# Reshaping a minibinder against a Pectinatus CBS domain-containing protein

The surface to be covered on this CBS domain-containing protein from Pectinatus consists mainly of two helices, bordered by loops and strands. It mixes nonpolar side chains, such as methionine and leucine, with charged ones. The binder is a 67-residue miniprotein.

Target sequence: MKISFFLIPKDDIVYLDSNATLRQAMEKMKYHSYTAVPLINKDGSYAGTLTEGDILWALNDKINFAAKDTEHINLKTIHKKFHNKVVHIDAEMEDLLTLSMNQNFIPVVDDRNIFIGIIRRREIIEYFAKKYYSQQHIHHYDKNNISLSLAK

Starting binder: DDDDDFDEDDDYRELRWDGLEFILDKLADDDYAELARIALRLLIRFHRNRDEESFRELRDFIREARR

The predicted pose of the binder on its target:
């Protein structure tokens, strides 16, 4: 199954400019209740992922120096523990299962390495869950569905 | 290591953001930098332990420091 059917496009997700400040990042992540966001360069390329843990350790590094100019900390200067592995738009959902074990989202890029969106772990899990049930020829289970299992 | 949708308590997430915001705000002012240092130690403890004691300790410190 092509991943393009599950893509959440760039325009529908929260991301940050890779040159944003730490305060801008915290405010945006707090407002949207996100624990991780993609960073995007001005040329549209994927620049990495910022997590709450990265922010915590950046503040820890700064607190042992005089508290100067902390509102101007640039995200480029922050150590980022995780670099989410990207996939090309021509990838298939079957290629993403292993990545989804280690990444809560997978950045998607085109032929020019331009960030075009993400696929969430949730969509990958739901795809394989539905595929598994279909292969077992079991009707959907839900609390209100009267669909009958005719499996012998 | 901090995943978004899996098993995370909303109250724990909210306090974590309150702690981070408090620290950044207090670091901007030399007169309050010690409050930021204390809050950071409590936030790191809470991040490691993720238990009720560390939650209350951080929460109560921030509330008292804002009074």

All structures and binding outcomes here are computed predictions, not measurements. Each step makes one or more replacements in the incumbent, the best design so far, and is judged against it. Residues belong to the binder unless marked as the target's.

## Step 1: leucine in place of Ile44

The starting design has no reliable placement on the target, so Ile44, in helix 2, has no assignable partners. Leucine, which moves the side chain's branch point outward, is computed to be unfavorable. The placement stays uncertain, leaving no contacts to explain why.

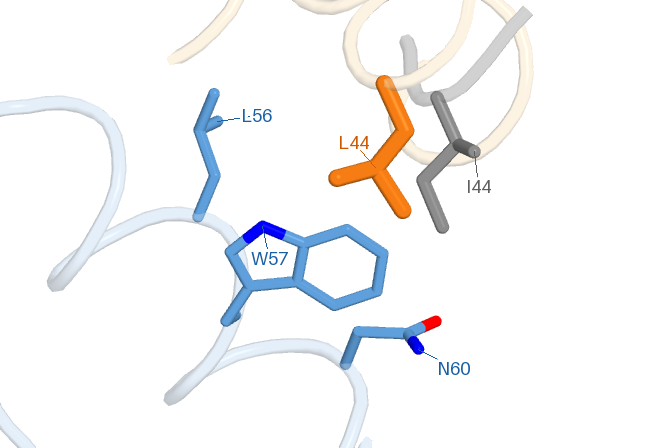
Leucine (orange) in place of Ile44 (gray), with target Leu56, Trp57 and Asn60 (blue). Dashes in these pictures mark polar contacts in a single prediction; only those that persist from model to model count as bonds in the text.

## Step 2: alanine in place of Arg37

Alanine removes a long, positively charged side chain with unknown partners from helix 2. The predicted effect is negative, and the binder still finds no definite site.

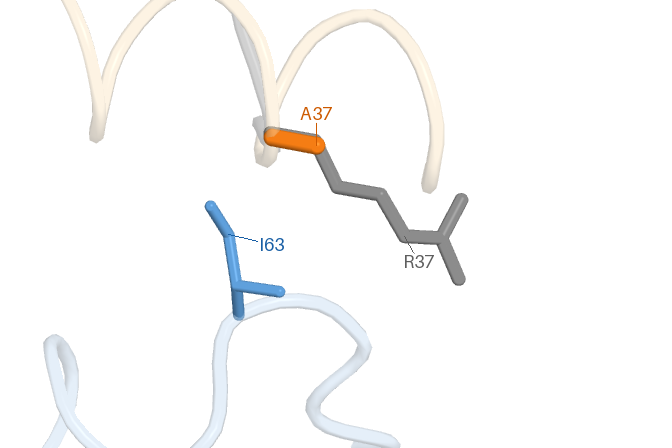
Alanine in place of Arg37, with target Ile63 and the old binder overlaid on the new pose.

## Step 3: phenylalanine in place of Leu20

Leu20, in helix 1 and without established contacts, gives way to a larger aromatic residue. This is computed to be unfavorable, with no dependable complex to suggest a cause.

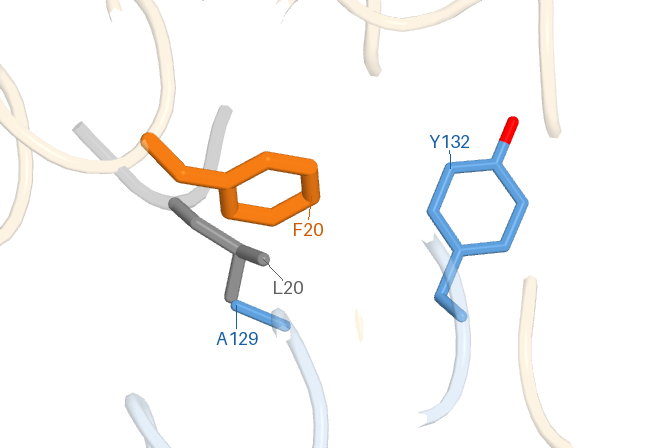
Phenylalanine in place of Leu20, with target Ala129 and Tyr132 and the old binder overlaid on the new pose.

## Step 4: aspartate in place of Trp17, alanine in place of Asp30, isoleucine in place of His47

These positions lie in helix 1, a loop and helix 2, respectively, with no known partners. The combined predicted effect is negative. Docking remains unresolved, and no single replacement can be blamed.

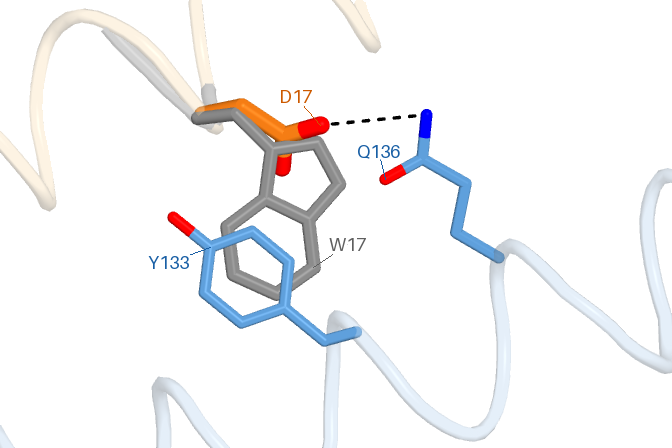
Aspartate in place of Trp17, with target Tyr133 and Gln136 and the old binder overlaid on the new pose.

## Step 5: glutamate in place of Ile44

A negative charge replaces nonpolar Ile44, whose contacts are undefined. Like leucine, glutamate is computed to be unfavorable and leaves the binder unplaced.

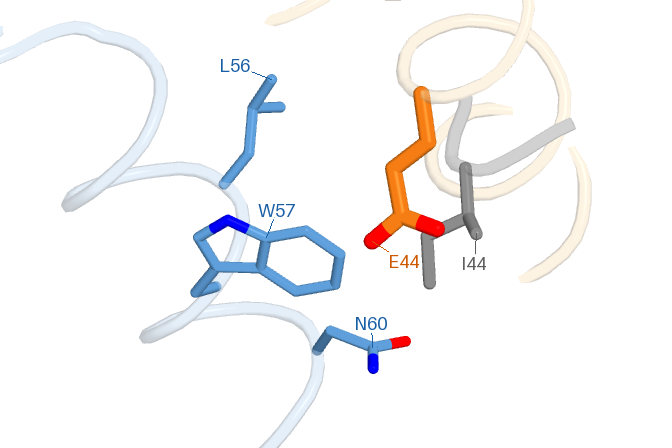
Glutamate in place of Ile44, with target Leu56, Trp57 and Asn60.

## Step 6: glutamate in place of Leu40

One turn earlier in helix 2, Leu40 also lacks assigned neighbors. Glutamate has a negative predicted effect. Lost nonpolar surface may be responsible, but the model is too uncertain to show it.

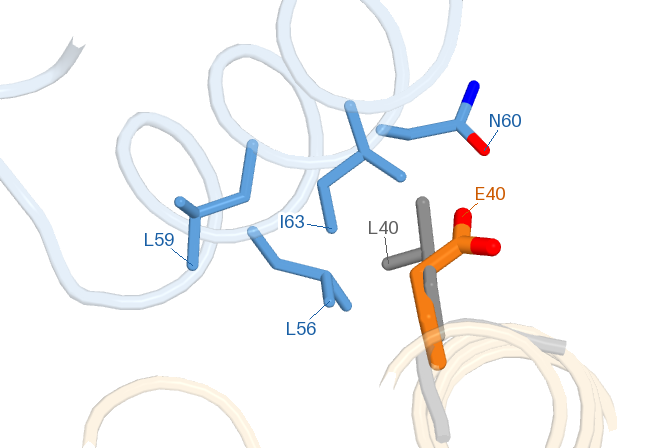
Glutamate in place of Leu40, with target Leu56, Leu59, Asn60 and Ile63.

## Step 7: lysine in place of Leu24

Lysine brings a positive charge to helix 1, where Leu24 has no identified partners. The replacement is computed to be roughly neutral and is not kept. No clear binding mode emerges.

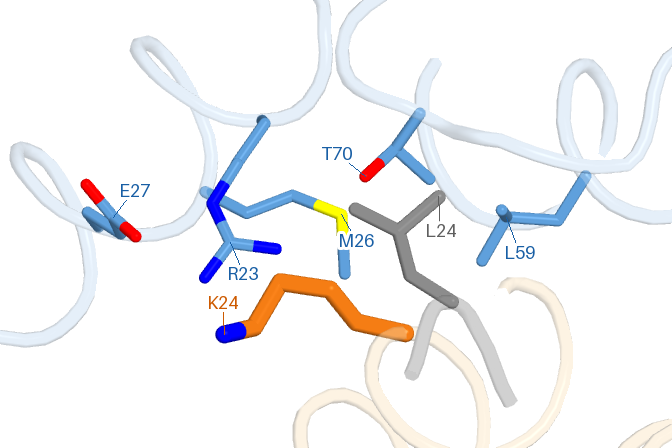
Lysine in place of Leu24, with target Arg23, Met26 and Leu59.

## Step 8: alanine in place of Asp5

Asp5, its contacts unknown, lies in the acidic N-terminal loop. The predicted effect of trimming it to alanine is negative, for reasons the unsettled complex cannot reveal.

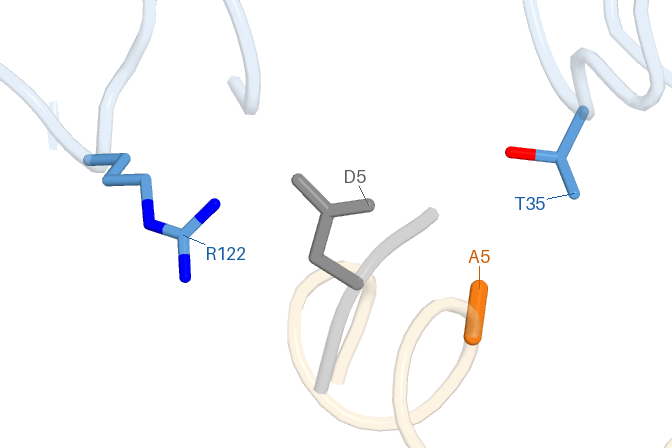
Alanine in place of Asp5, with target Thr35 and Arg122.

## Step 9: isoleucine in place of Trp17

A smaller, branched side chain replaces the indole of Trp17, which has no defined contacts. The predicted effect is about neutral, so the starting design remains the incumbent. With neither version reliably docked, this says little about what an interface would need here.

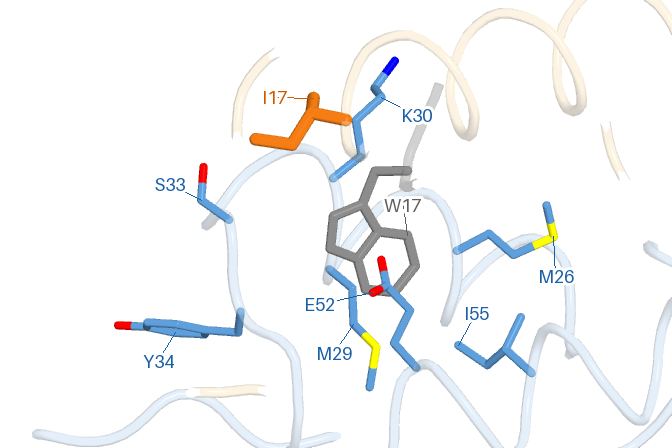
Isoleucine in place of Trp17, with target Met26, Met29, Lys30, Glu52 and Ile55.

## Step 10: phenylalanine in place of Glu21

Glu21, in helix 1 and without assignable partners, trades its carboxylate for an aromatic ring. This is computed to be strongly favorable, and the variant becomes the incumbent.

The binder now adopts a well-defined position, with Phe21 against target Met26, Glu27 and Lys30. The ring probably covers the methionine and the hydrocarbon portions of its charged neighbors, whereas glutamate may have been repelled by target Glu27.

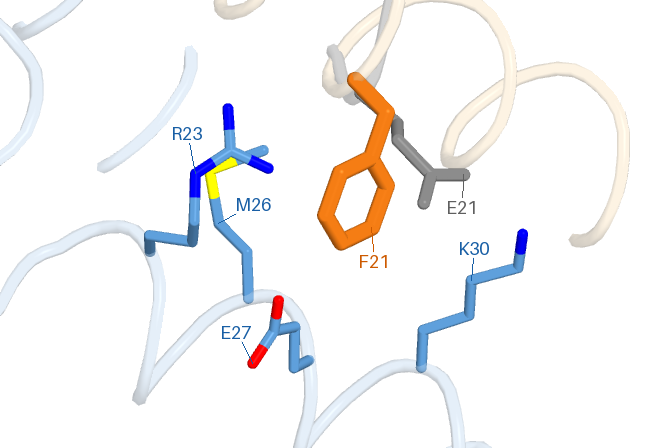
Phenylalanine in place of Glu21, with target Arg23, Met26, Glu27 and Lys30.

## Step 11: methionine in place of Leu27

Leu27, in helix 1, rests against target Ile63 and Thr70. Methionine is similarly nonpolar but longer and unbranched. Its predicted effect is strongly negative, and the binder loses its defined placement. Leucine's compact shape may matter more here than hydrophobicity alone.

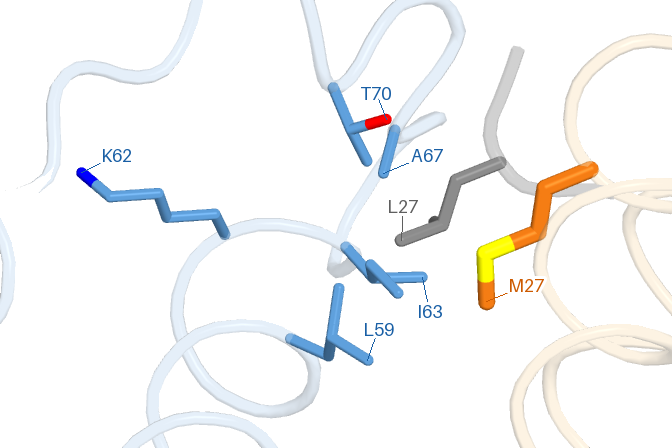
Methionine in place of Leu27, with target Lys62, Ile63 and Thr70.

## Step 12: tryptophan in place of His47

His47, in helix 2, contacts target Leu56. Enlarging it to tryptophan is computed to be favorable, and the replacement is carried forward. Trp47 keeps that contact and also reaches target Glu52, suggesting that the broader ring buries more of the target helix.

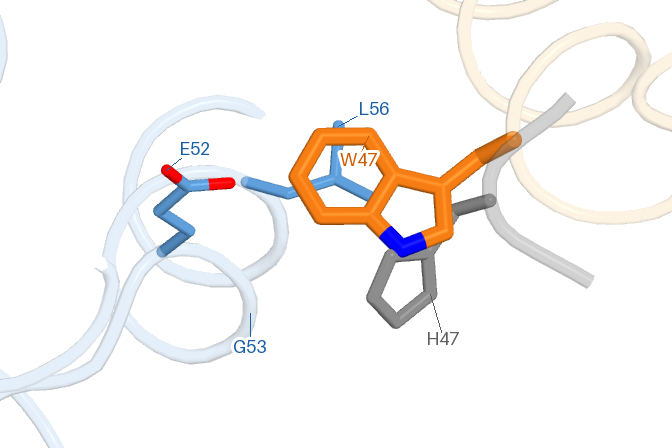
Tryptophan in place of His47, with target Glu52, Gly53 and Leu56.

## Step 13: valine in place of Arg37

Arg37 lies against target Ile63, and valine offers a short, nonpolar alternative. The predicted effect is strongly negative. Val37 only grazes that isoleucine. Arginine's long hydrocarbon stem may provide reach that both valine and the earlier alanine lack, and valine also tends to suit helices poorly.

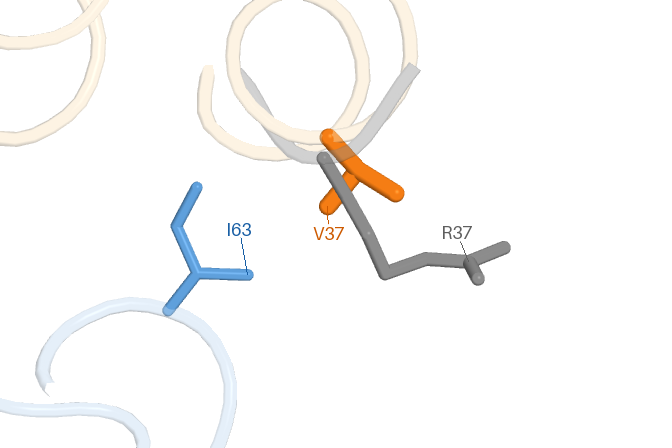
Valine in place of Arg37, with target Ile63.

## Step 14: methionine in place of Asp1, methionine in place of Leu20, isoleucine in place of Leu40

Asp1, in the terminal loop, has no lasting contact. Leu20 touches target Ile55, Leu56 and Leu59, while Leu40 meets target Asn60 and Ile63. Together the replacements are computed to be favorable, and all three enter the incumbent.

Met1 reaches target Phe105, and Met20 keeps target Ile55 and Leu59 while leaving Leu56. Ile40 retains its predecessor's partners, and Leu27 gains target Lys62. Added nonpolar contact or a closer fit could explain the gain, but the contributions cannot be separated.

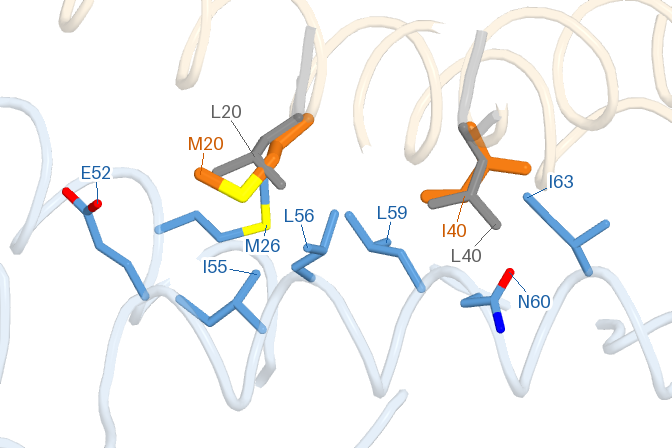
Methionine in place of Leu20 and isoleucine in place of Leu40, with target Ile55, Leu56, Leu59, Asn60 and Ile63.

## Step 15: arginine in place of Trp17

Trp17 nestles among target Met26, Met29, Lys30, Glu52 and Ile55, and hydrogen-bonds to that glutamate. Arginine is computed to be strongly unfavorable.

Arg17 instead hydrogen-bonds to the backbone of target Ser33 and touches target Thr35. The binder shifts: Leu24 and Leu27 find new partners, but Met20 loses target Leu59, and Phe21 loses target Met26 and Glu27. A flexible, charged side chain seems unable to anchor this pose as the indole does.

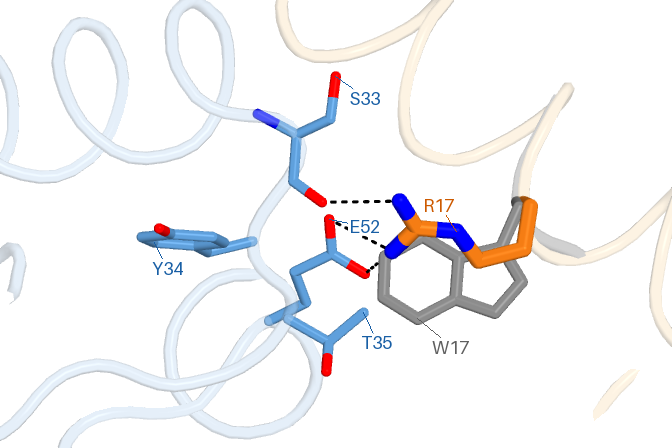
Arginine in place of Trp17, with target Ser33, Tyr34, Thr35 and Glu52 and the old binder overlaid on the new pose.

## Step 16: leucine in place of Ile23, lysine in place of Leu27, glycine in place of Ala36

Ile23 and Leu27 in helix 1 and Ala36 in helix 2 converge on target Ile63. Ile23 also touches target Leu59, and Leu27 touches target Lys62 and Thr70. The predicted effect is strongly negative, and no reliable placement survives. Charge in this nonpolar cluster or a helix loosened by glycine might be responsible, though neither is tested alone.

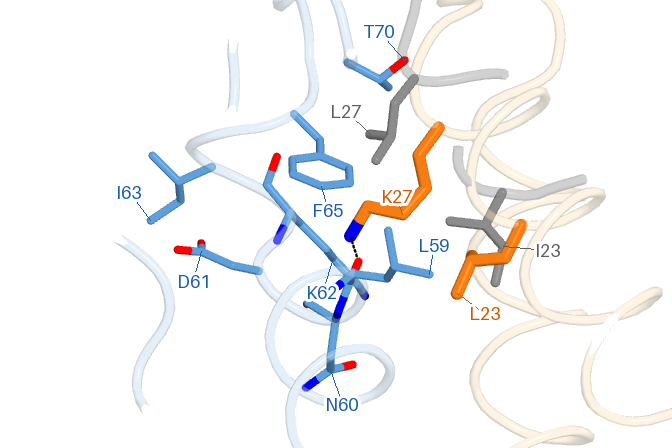
Lysine in place of Leu27 and leucine in place of Ile23, with target Leu59, Lys62, Ile63 and Thr70.

## Step 17: methionine in place of Trp17, phenylalanine in place of Leu27, alanine in place of Ile40

Trp17 spans both target helices, Leu27 meets target Lys62, Ile63 and Thr70, and Ile40 covers target Asn60 and Ile63. This combination is computed to be strongly unfavorable.

Met17 loses target Met29 and Ile55 along with the hydrogen bond, and Ala40 scarcely reaches its partners. Phe27 adds target Ala67 and Lys68, and Arg13, Met20 and Leu24 also gain contacts. These additions apparently fail to offset the lost packing, although any of the replacements could be at fault.

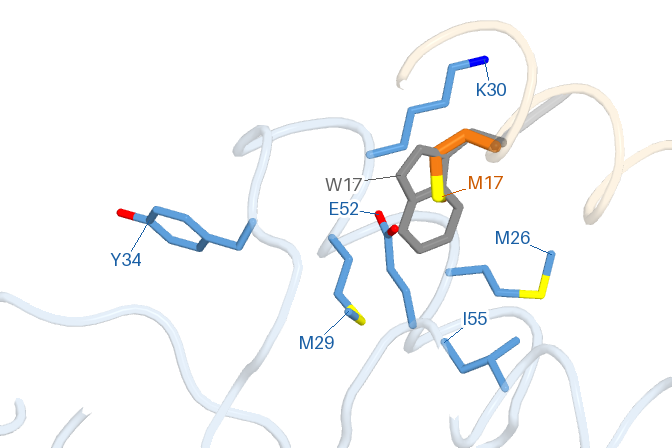
Methionine in place of Trp17, with target Met26, Met29, Lys30, Glu52 and Ile55.

## Step 18: glutamate in place of Asp3, methionine in place of Leu24, valine in place of Leu43

Loop residue Asp3 brushes target Asn104. Leu24 sits against target Arg23, Met26 and Leu59, and Leu43, in helix 2, against target Leu56. The joint predicted effect is negative.

Glu3 makes no persistent contact, Val43 keeps target Leu56, and Met24 trades target Leu59 for Glu71. Nearby, Met20 exchanges target Ile55 for Leu56. Poorer nonpolar packing is a plausible cause, but it cannot be pinned on one replacement.

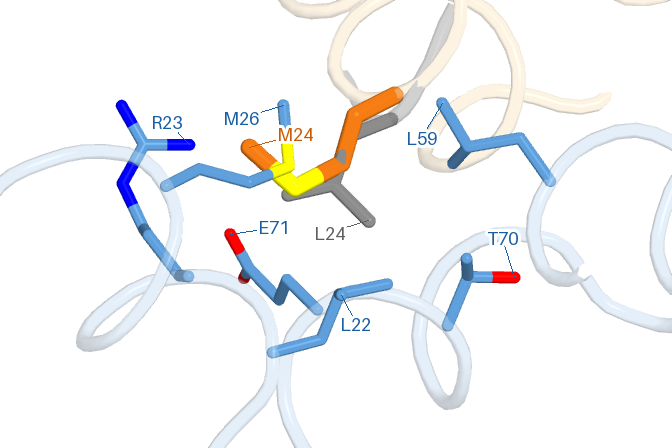
Methionine in place of Leu24, with target Arg23, Met26, Leu59 and Glu71.

## The resulting design

The best design is the incumbent from step 14, carrying Met1, Met20, Phe21, Ile40 and Trp47. It is computed to be far more favorable than the start, and its interface is predicted with confidence.

Final binder: MDDDDFDEDDDYRELRWDGMFFILDKLADDDYAELARIAIRLLIRFWRNRDEESFRELRDFIREARR

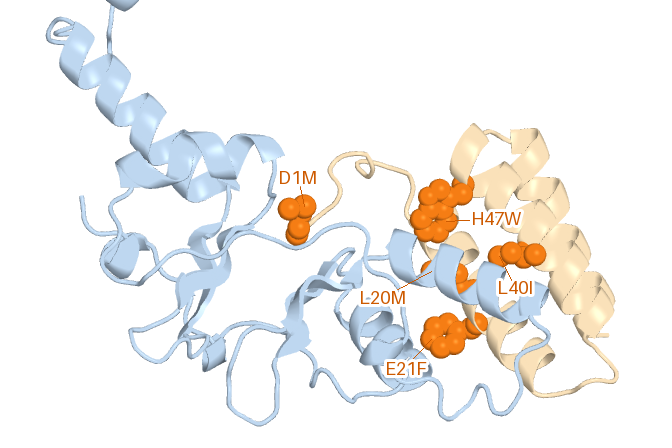
The final complex, with the target pale blue, the binder pale orange and side chains that differ from the start as orange spheres.

## What this target wants from a binder

The predictions favor aromatic side chains at three positions: Phe21 on target Met26, Glu27 and Lys30; Trp47 on target Glu52, Gly53 and Leu56; and Trp17 between the target helices, hydrogen-bonded to target Glu52. Single replacements support each, although the value of Trp17 appears only once the binder is docked.

They also favor aliphatic cover along the target helix running through Ile55 to Ile63. Met20, Ile23, Leu24, Leu27, Ala36, Ile40, Leu43 and Ile44 supply it, probably helped by the stem of Arg37. Met1 touches target Phe105, while Arg16 and Asp25 form salt bridges with target Glu52 and Arg23, respectively. Neither bridge is tested directly, and Asp25 also lies near the like charge of target Glu71.

The predictions argue against glutamate at positions 21, 40 and 44, arginine at 17, and short side chains at 37. Even methionine at 27 and leucine at 44 are disfavored, which suggests that side-chain shape matters as well as nonpolar character.